# Engineering a nanobody against an SCP domain-containing protein from Salipiger

Target sequence: MAAGCAVSTSTPEVASQGKSQGNLRLAAAPAPSVSLNDFRTANGRQALKRSPRLQAAAEAHARDMARMGRMTHRGSNGSEVSDRVLQQGYRFGRVAENIAETGRGPDRVMDLWINSPSHRRNMLIKDVTHYGMARNGDYYALVVARRR

Starting nanobody, numbered sequentially along the chain: QVQLQESGGGLVQPGGSLRLSCAASGFNPNIVEQSWVRQAPGEGREWVSYIRIKTGSTYYADSVKGRFTIARDNVKNTLYLLMDSLKSDDTAVYYCARLSLLGSESDSTVFELVWGQGTQVTVSS

Modelled complex:
């Protein structure tokens, strides 16, 4: 059973916006009830800093998945997360990626990842320091990494 | 679980040459990059050279350009560093490293850097 009723506590105004198609994305999207960093600190991990380079990689892949209509780690150009992050100039020693497809919004994505052992493991990697997280349509990408 | 083991280090006079080898054993799918990294006593790590597997592109640190060559032998699963015109400043422990897929599922994946044990190179007259 999802914790939907228990997670129905009201949240303040959501600041995240999708800007890819102008006016259709001006409405505020609901914030997830648990952020990545909330989840990490609740589990004894350090909060991550958002990296513009990882953010760009995550945004590009979410957009690519939306264009393909497919949830897949492999980009339409054959790239893996490793390639996308290196291409942005982020020289990593570790990188991990979670992806998701859902029309039910960011709370559903967090719920799916938290309750999946492999996704939860990626969210709780001890030695990562940076993240990027993006949505395009129903497609989501989270990238976490540390420099080498 | 991949294991990397360097060999070919030793004592050499300035101007000499060495060839380092890095043998890999164990399962290691989807290699992104293979590298040589060195560390002199009391200093940080210096990325000496790497080769990007998908494209074959190479990088060399300015300190070694024109003197060192990175090469792969795909049949033997071995990475090489050919070092010519060695100088005292090249004295260090040399590590091979490999950036590769650790695990992948349909909607989660991890890549990481794996290190060898190191081999000592000493350039001394």

All structures and binding effects described here were predicted by a model, and none is an experimental finding.

## Variant 1

The first replacements in the binder were K to H at position 54, in CDR2, and D to L at position 107, in CDR3. K54 had formed a salt bridge with target D83 and a hydrogen bond to the G78 backbone. D107 had touched target M71 and hydrogen-bonded to I99 and H119.

Compared with the starting design, the pair produced far looser predicted binding. No reliable pose emerged, possibly because polar contacts were disrupted in two loops at once.

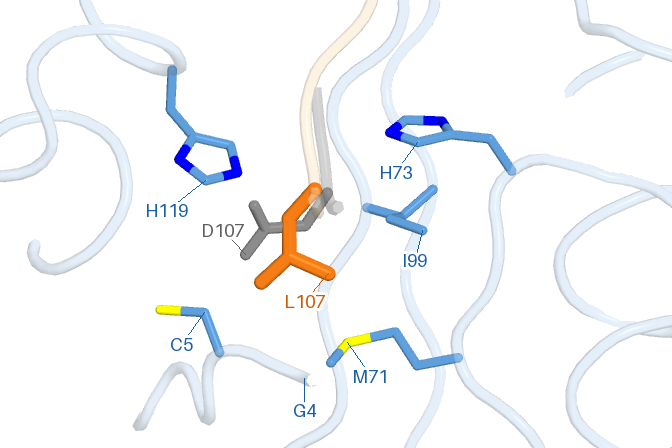
D to L at position 107 near target M71, H73, I99 and H119, with the old side chain gray, the new one orange and target residues blue. Here and below, any dashes link polar atoms that lie close in one sampled model; the text goes by what most predictions agree on, which may be fewer bonds.

## Variant 2

This variant combined Y to N at position 50, S to Y at 108 and F to W at 111. In CDR2, Y50 had rested on target R91. In CDR3, S108 had contacted target H73, S118 and H119, while F111 lay against E80, V81, S82, F92 and V95.

The model expected essentially unaltered binding, so the starting design remained the current lead. N50 lost its contact, Y108 and W111 kept their backbone hydrogen bonds, and the pose shifted. New packing by binder R45 and W47 may have offset the loss of binder E33's salt bridges to target R91 and R148.

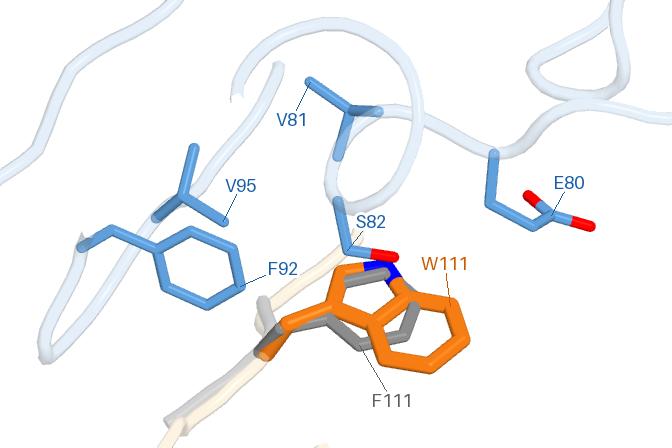
F to W at position 111, beside target E80, V81, S82, F92 and V95.

## Variant 3

Next came R to A at position 52 and S to T at 106. In CDR2, R52 had paired with target D83 and leaned on L86, whereas S106 in CDR3 only grazed target H73 and I99.

In the prediction, this looked like a large step backward. The binder could not be placed with confidence, and removal of the R52 salt bridge seemed the likelier cause.

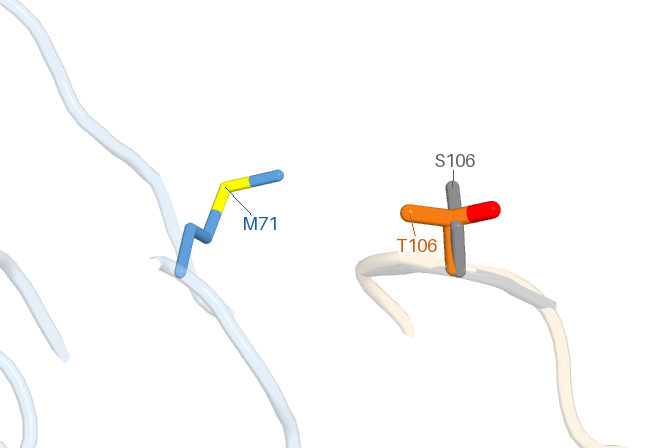
S to T at position 106, near target M71.

## Variant 4

CDR3 received T to M at position 109, V to P at 110 and E to T at 112. T109 had touched target H73 and used its backbone to bond with E97 and N122. V110 had rested on target A96, and E112 had formed a salt bridge with R94.

The target was predicted to be bound far worse than by the current lead, with no dependable pose. Proline may have distorted the backbone pairing, although the missing charge could also have mattered.

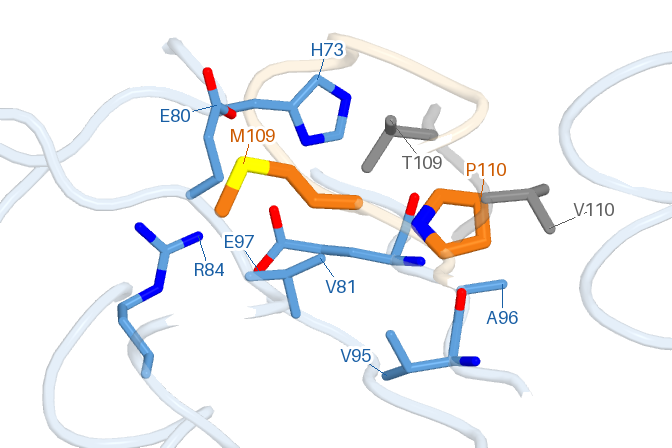
T to M at position 109 and V to P at 110, laid onto the earlier pose near target H73, A96 and E97.

## Variant 5

The replacements were S to T at position 108 and F to Y at 111. S108 had hydrogen-bonded to target H73 and S118, and F111 had occupied the patch around target V81, F92 and V95.

Computed binding was tighter, and this variant became the current lead. T108 gave up the S118 hydrogen bond but still lay against S118 and H119, while Y111 kept all the earlier contacts except E80. These contacts did not explain the gain.

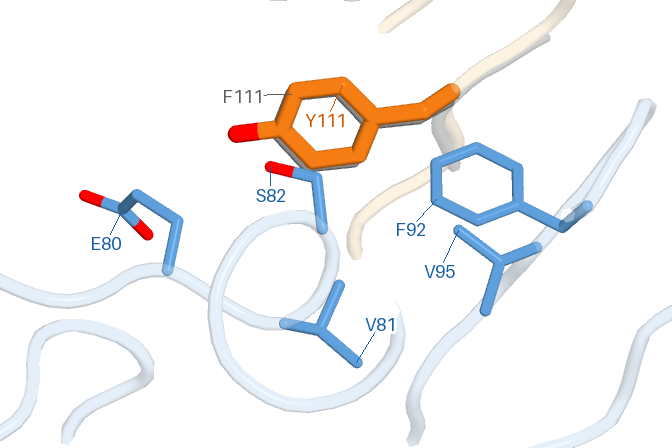
F to Y at position 111, among target V81, S82, F92 and V95.

## Variant 6

This variant carried D to Q at position 107 and T to V at 109. The old residues had paired backbone to backbone with target I99 and E97, respectively.

Relative to the current lead, the replacements produced tighter modelled binding, and both were carried forward. The pairings survived, and Q107 traded packing against I99 for a backbone hydrogen bond to target H73. That bond, or the less polar valine against H73, may have helped.

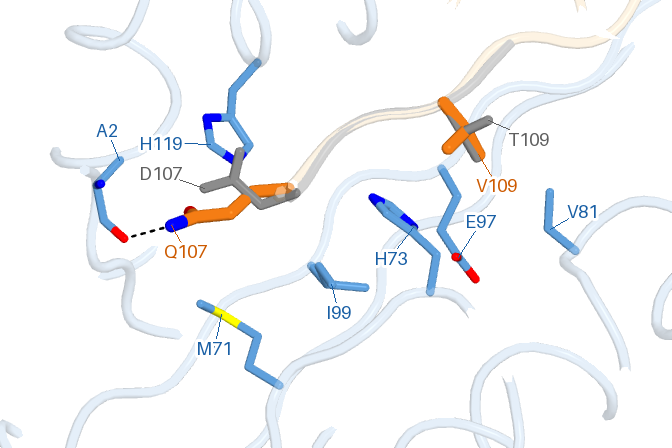
D to Q at position 107 and T to V at 109, with target M71, H73, E97, I99 and H119.

## Variant 7

In CDR3, L to F at position 99 accompanied L to W at 113. L99 had touched target F92, and L113 had paired with the backbone of target G93.

The model expected greatly diminished binding and found no convincing pose. The two aromatic rings may have been too bulky for this area.

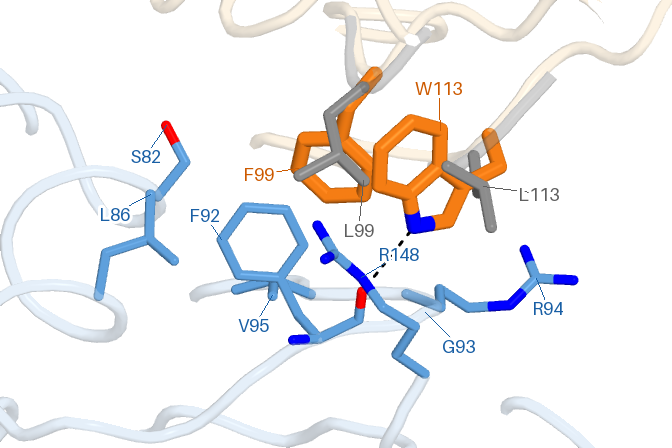
L to F at position 99 and L to W at 113, near target F92, G93 and R148.

## Variant 8

The next pair was K to P at position 54 and L to D at 113. K54 had engaged target G78 and D83, while L113 lay on target G93.

This looked like a major predicted setback, and the binding geometry was left uncertain. Proline removed the charge that complemented D83, and aspartate replaced a nonpolar side chain. Either could have been responsible.

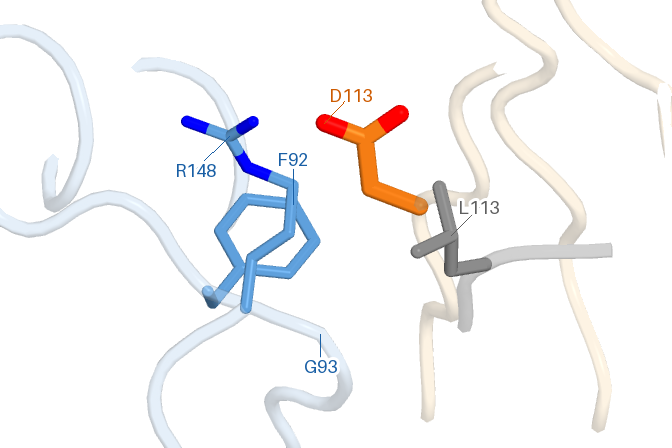
L to D at position 113, beside target F92, G93 and R148.

## Variant 9

Here Y to E at position 50 joined Q to W at 107. Y50 had contacted target R91, and Q107 had touched target M71 and hydrogen-bonded to H73, I99 and H119.

The target was expected to be bound less well than by the current lead. E50 found no stable partner, and W107 reached target V7 but lost the side-chain bond to H119. The pose also moved, breaking binder E33's salt bridges and bringing it near the like-charged target D83, which probably contributed.

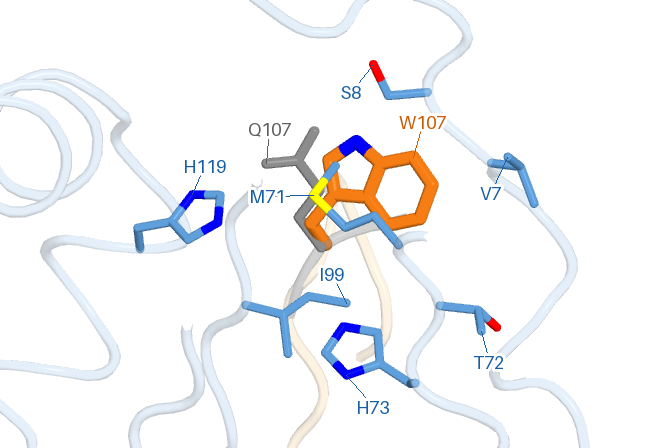
Q to W at position 107, with target V7, M71, H73, I99 and H119.

## Variant 10

CDR2 received Y to F at position 50 and R to W at 52. Y50 had lain against target R91, and R52 had engaged target D83 and L86.

The calculation gave weaker binding. F50 preserved the R91 contact, but W52 only skimmed D83, L86 and Q87, and binder Q107 lost a hydrogen bond to target H119. The missing salt bridge at position 52 was a plausible cause.

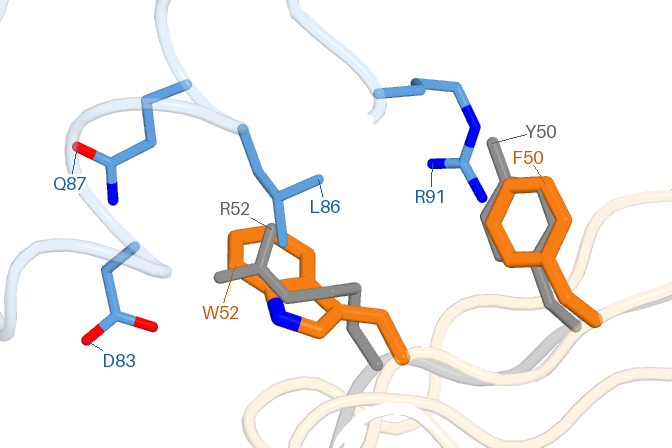
R to W at position 52 and Y to F at 50, near target D83, L86, Q87 and R91.

## Variant 11

The replacements were Y to V at position 111 and L to Q at 113. Y111 had covered target V81, S82, F92 and V95, and L113 had met target G93.

Against the current lead, these produced much looser predicted binding, without a trustworthy pose. Valine was probably too small to stand in for the ring, though glutamine's effect could not be separated.

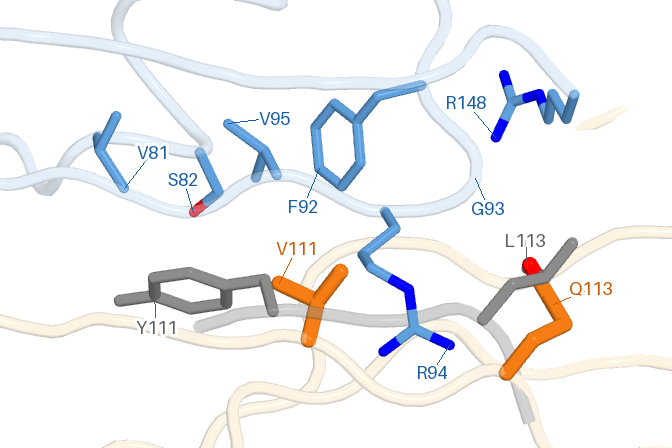
Y to V at position 111 and L to Q at 113, with target V81, F92, G93 and V95.

## Variant 12

This variant combined E to T at position 105, Q to D at 107 and V to R at 109. In CDR3, E105 had bonded to target S118 and R121. Q107 had contacted target M71, H73, I99 and H119, and V109 had met H73 and E97.

The model expected about the same binding, and the current lead was retained. T105 lost its bonds, D107 kept the backbone ones, and binder V110 left target A96. A new salt bridge from R109 to target E80 may have balanced the losses.

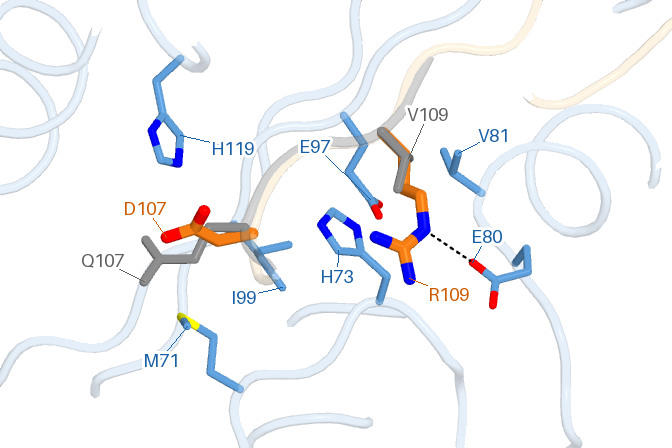
Q to D at position 107 and V to R at 109, near target H73, E80, E97 and H119.

## Variant 13

CDR3 received L to I at position 102 and L to M at 113. L102 had only brushed target R94, while L113 had both packed and paired with target G93.

The prediction pointed to an improvement, making this the current lead. I102 remained marginal, and M113 kept only the backbone bond. Flexible methionine may have fitted more easily, but the contacts offered no clear explanation.

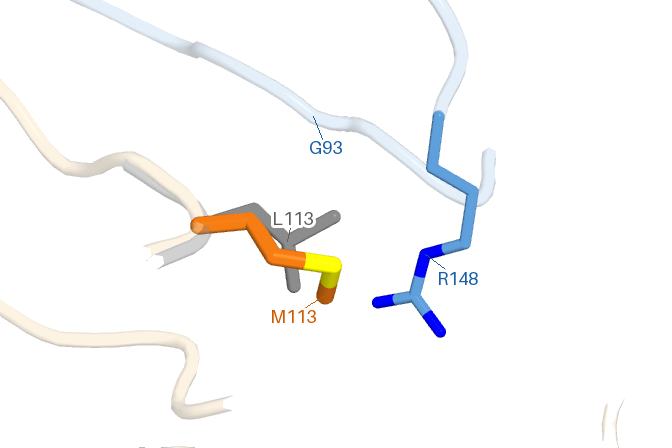
L to M at position 113, beside target G93 and R148.

## Variant 14

Next were I to L at position 102 and V to E at 110. I102 had scarcely reached target R94, and V110 had rested on target A96.

The target was predicted to be bound far worse than by the current lead. Both new residues touched R94, with E110 forming a salt bridge. However, the pose shifted, separating binder E33 and W47 from target R148, and binder V32 from target S82. The penalty may have reflected this rearrangement more than either side chain's local fit.

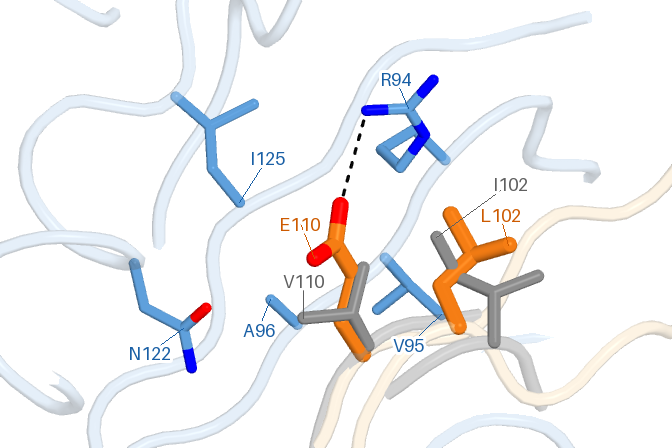
V to E at position 110 and I to L at 102, with target R94, A96 and I125.

## Variant 15

This variant paired Y to L at position 50 with R to N at 52. In the current lead, Y50 only grazed target R91, while R52 still held target D83 and L86.

Computed binding was far weaker. L50 lightly touched target R148, and N52 made no lasting contact, again suggesting a need for the D83 salt bridge.

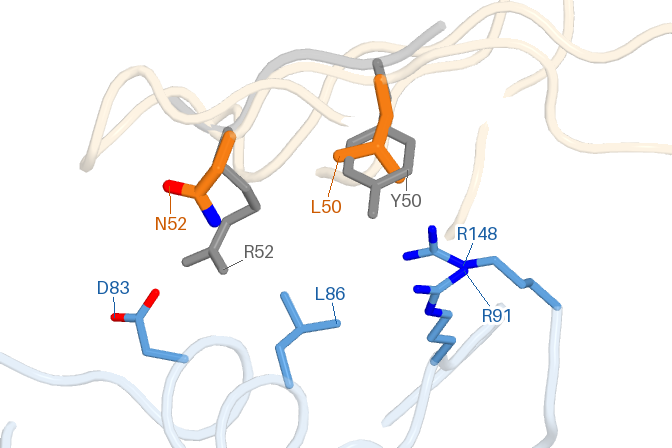
R to N at position 52 and Y to L at 50, near target D83, L86, R91 and R148.

## Variant 16

The replacements were L to H at position 99, E to D at 105 and Y to E at 111. L99 and Y111 had shared the patch around target F92, and E105 had paired with target R121.

Together they produced far looser modelled binding than the current lead, and no pose was well supported. Polar side chains probably suited this largely hydrophobic patch poorly.

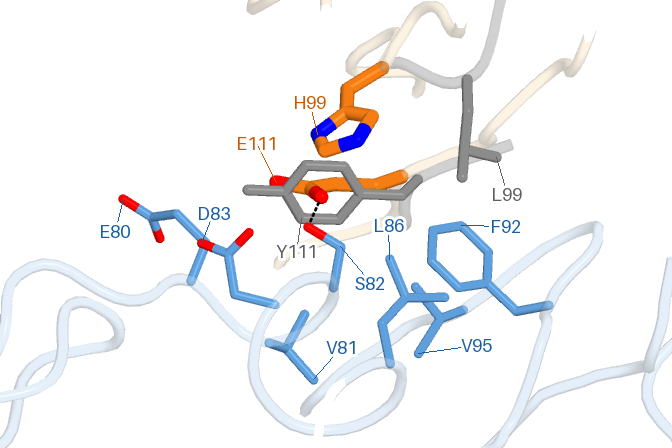
Y to E at position 111 and L to H at 99, among target V81, S82, F92 and V95.

## Variant 17

This variant carried E to T at position 105, Q to D at 107 and V to E at 110. E105 had paired with target R121, Q107 had contacted target M71, H73, I99 and H119, and V110 had touched target A96.

The model expected improved binding, and all three were kept. T105 released R121, D107 preserved the I99 and H119 backbone bonds, and E110 formed salt bridges with both target R94 and R121. Removing the charge at 105 may have freed R121 for E110, an opportunity absent in variant 14, although no replacement was tested alone.

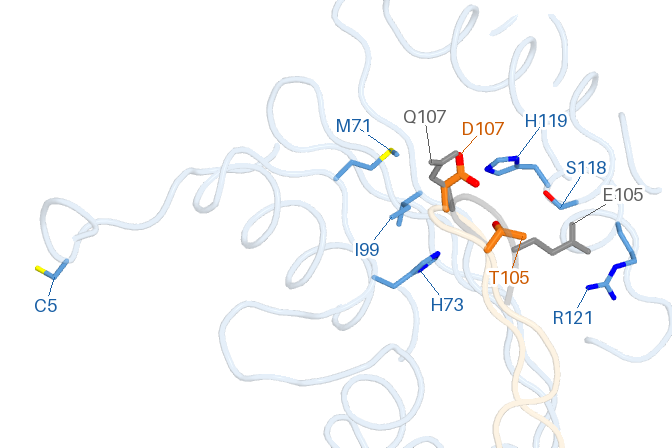
Q to D at position 107 and E to T at 105, near target M71, I99, S118, H119 and R121.

## What the target wants from a binder

Variant 17 was the best design overall, with a confidently modelled interface and far better predicted binding than the start.

Its sequence: QVQLQESGGGLVQPGGSLRLSCAASGFNPNIVEQSWVRQAPGEGREWVSYIRIKTGSTYYADSVKGRFTIARDNVKNTLYLLMDSLKSDDTAVYYCARLSLIGSTSDTVEYEMVWGQGTQVTVSS

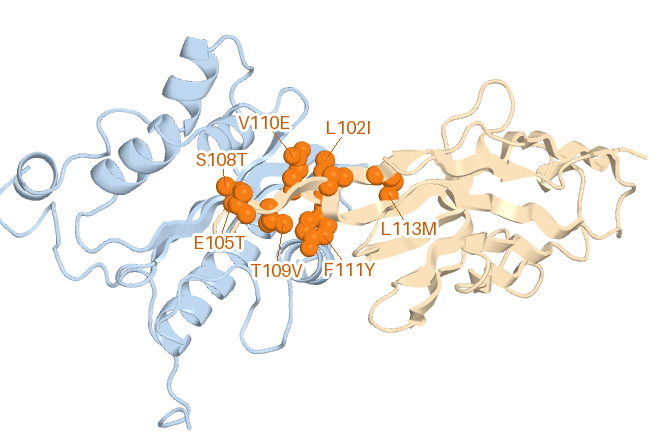
The final complex, with the target pale blue, the binder pale orange and side chains that differ from the start as orange spheres.

The predictions favored a CDR3 whose backbone at positions 107, 109, 111 and 113 paired with target I99, E97, V95 and G93. Along it, the preferred combinations had D or Q at 107, compact T and V at 108 and 109, an aromatic ring at 111, and L or M at 113, with L99 against target F92.

They also favored complementary charges: binder R52 and K54 near target D83, binder E33 near target R91 and R148, and binder E112 near target R94. E110 depended on context, appearing in a gain alongside T105 and D107 but in a large loss alongside L102.

The changes to avoid, all inferred from combined replacements, were removal of the positive CDR2 charges, proline in the paired segment, L or W at 107, added bulk at 99 and 113, polar residues at those two positions, and loss of the ring at 111.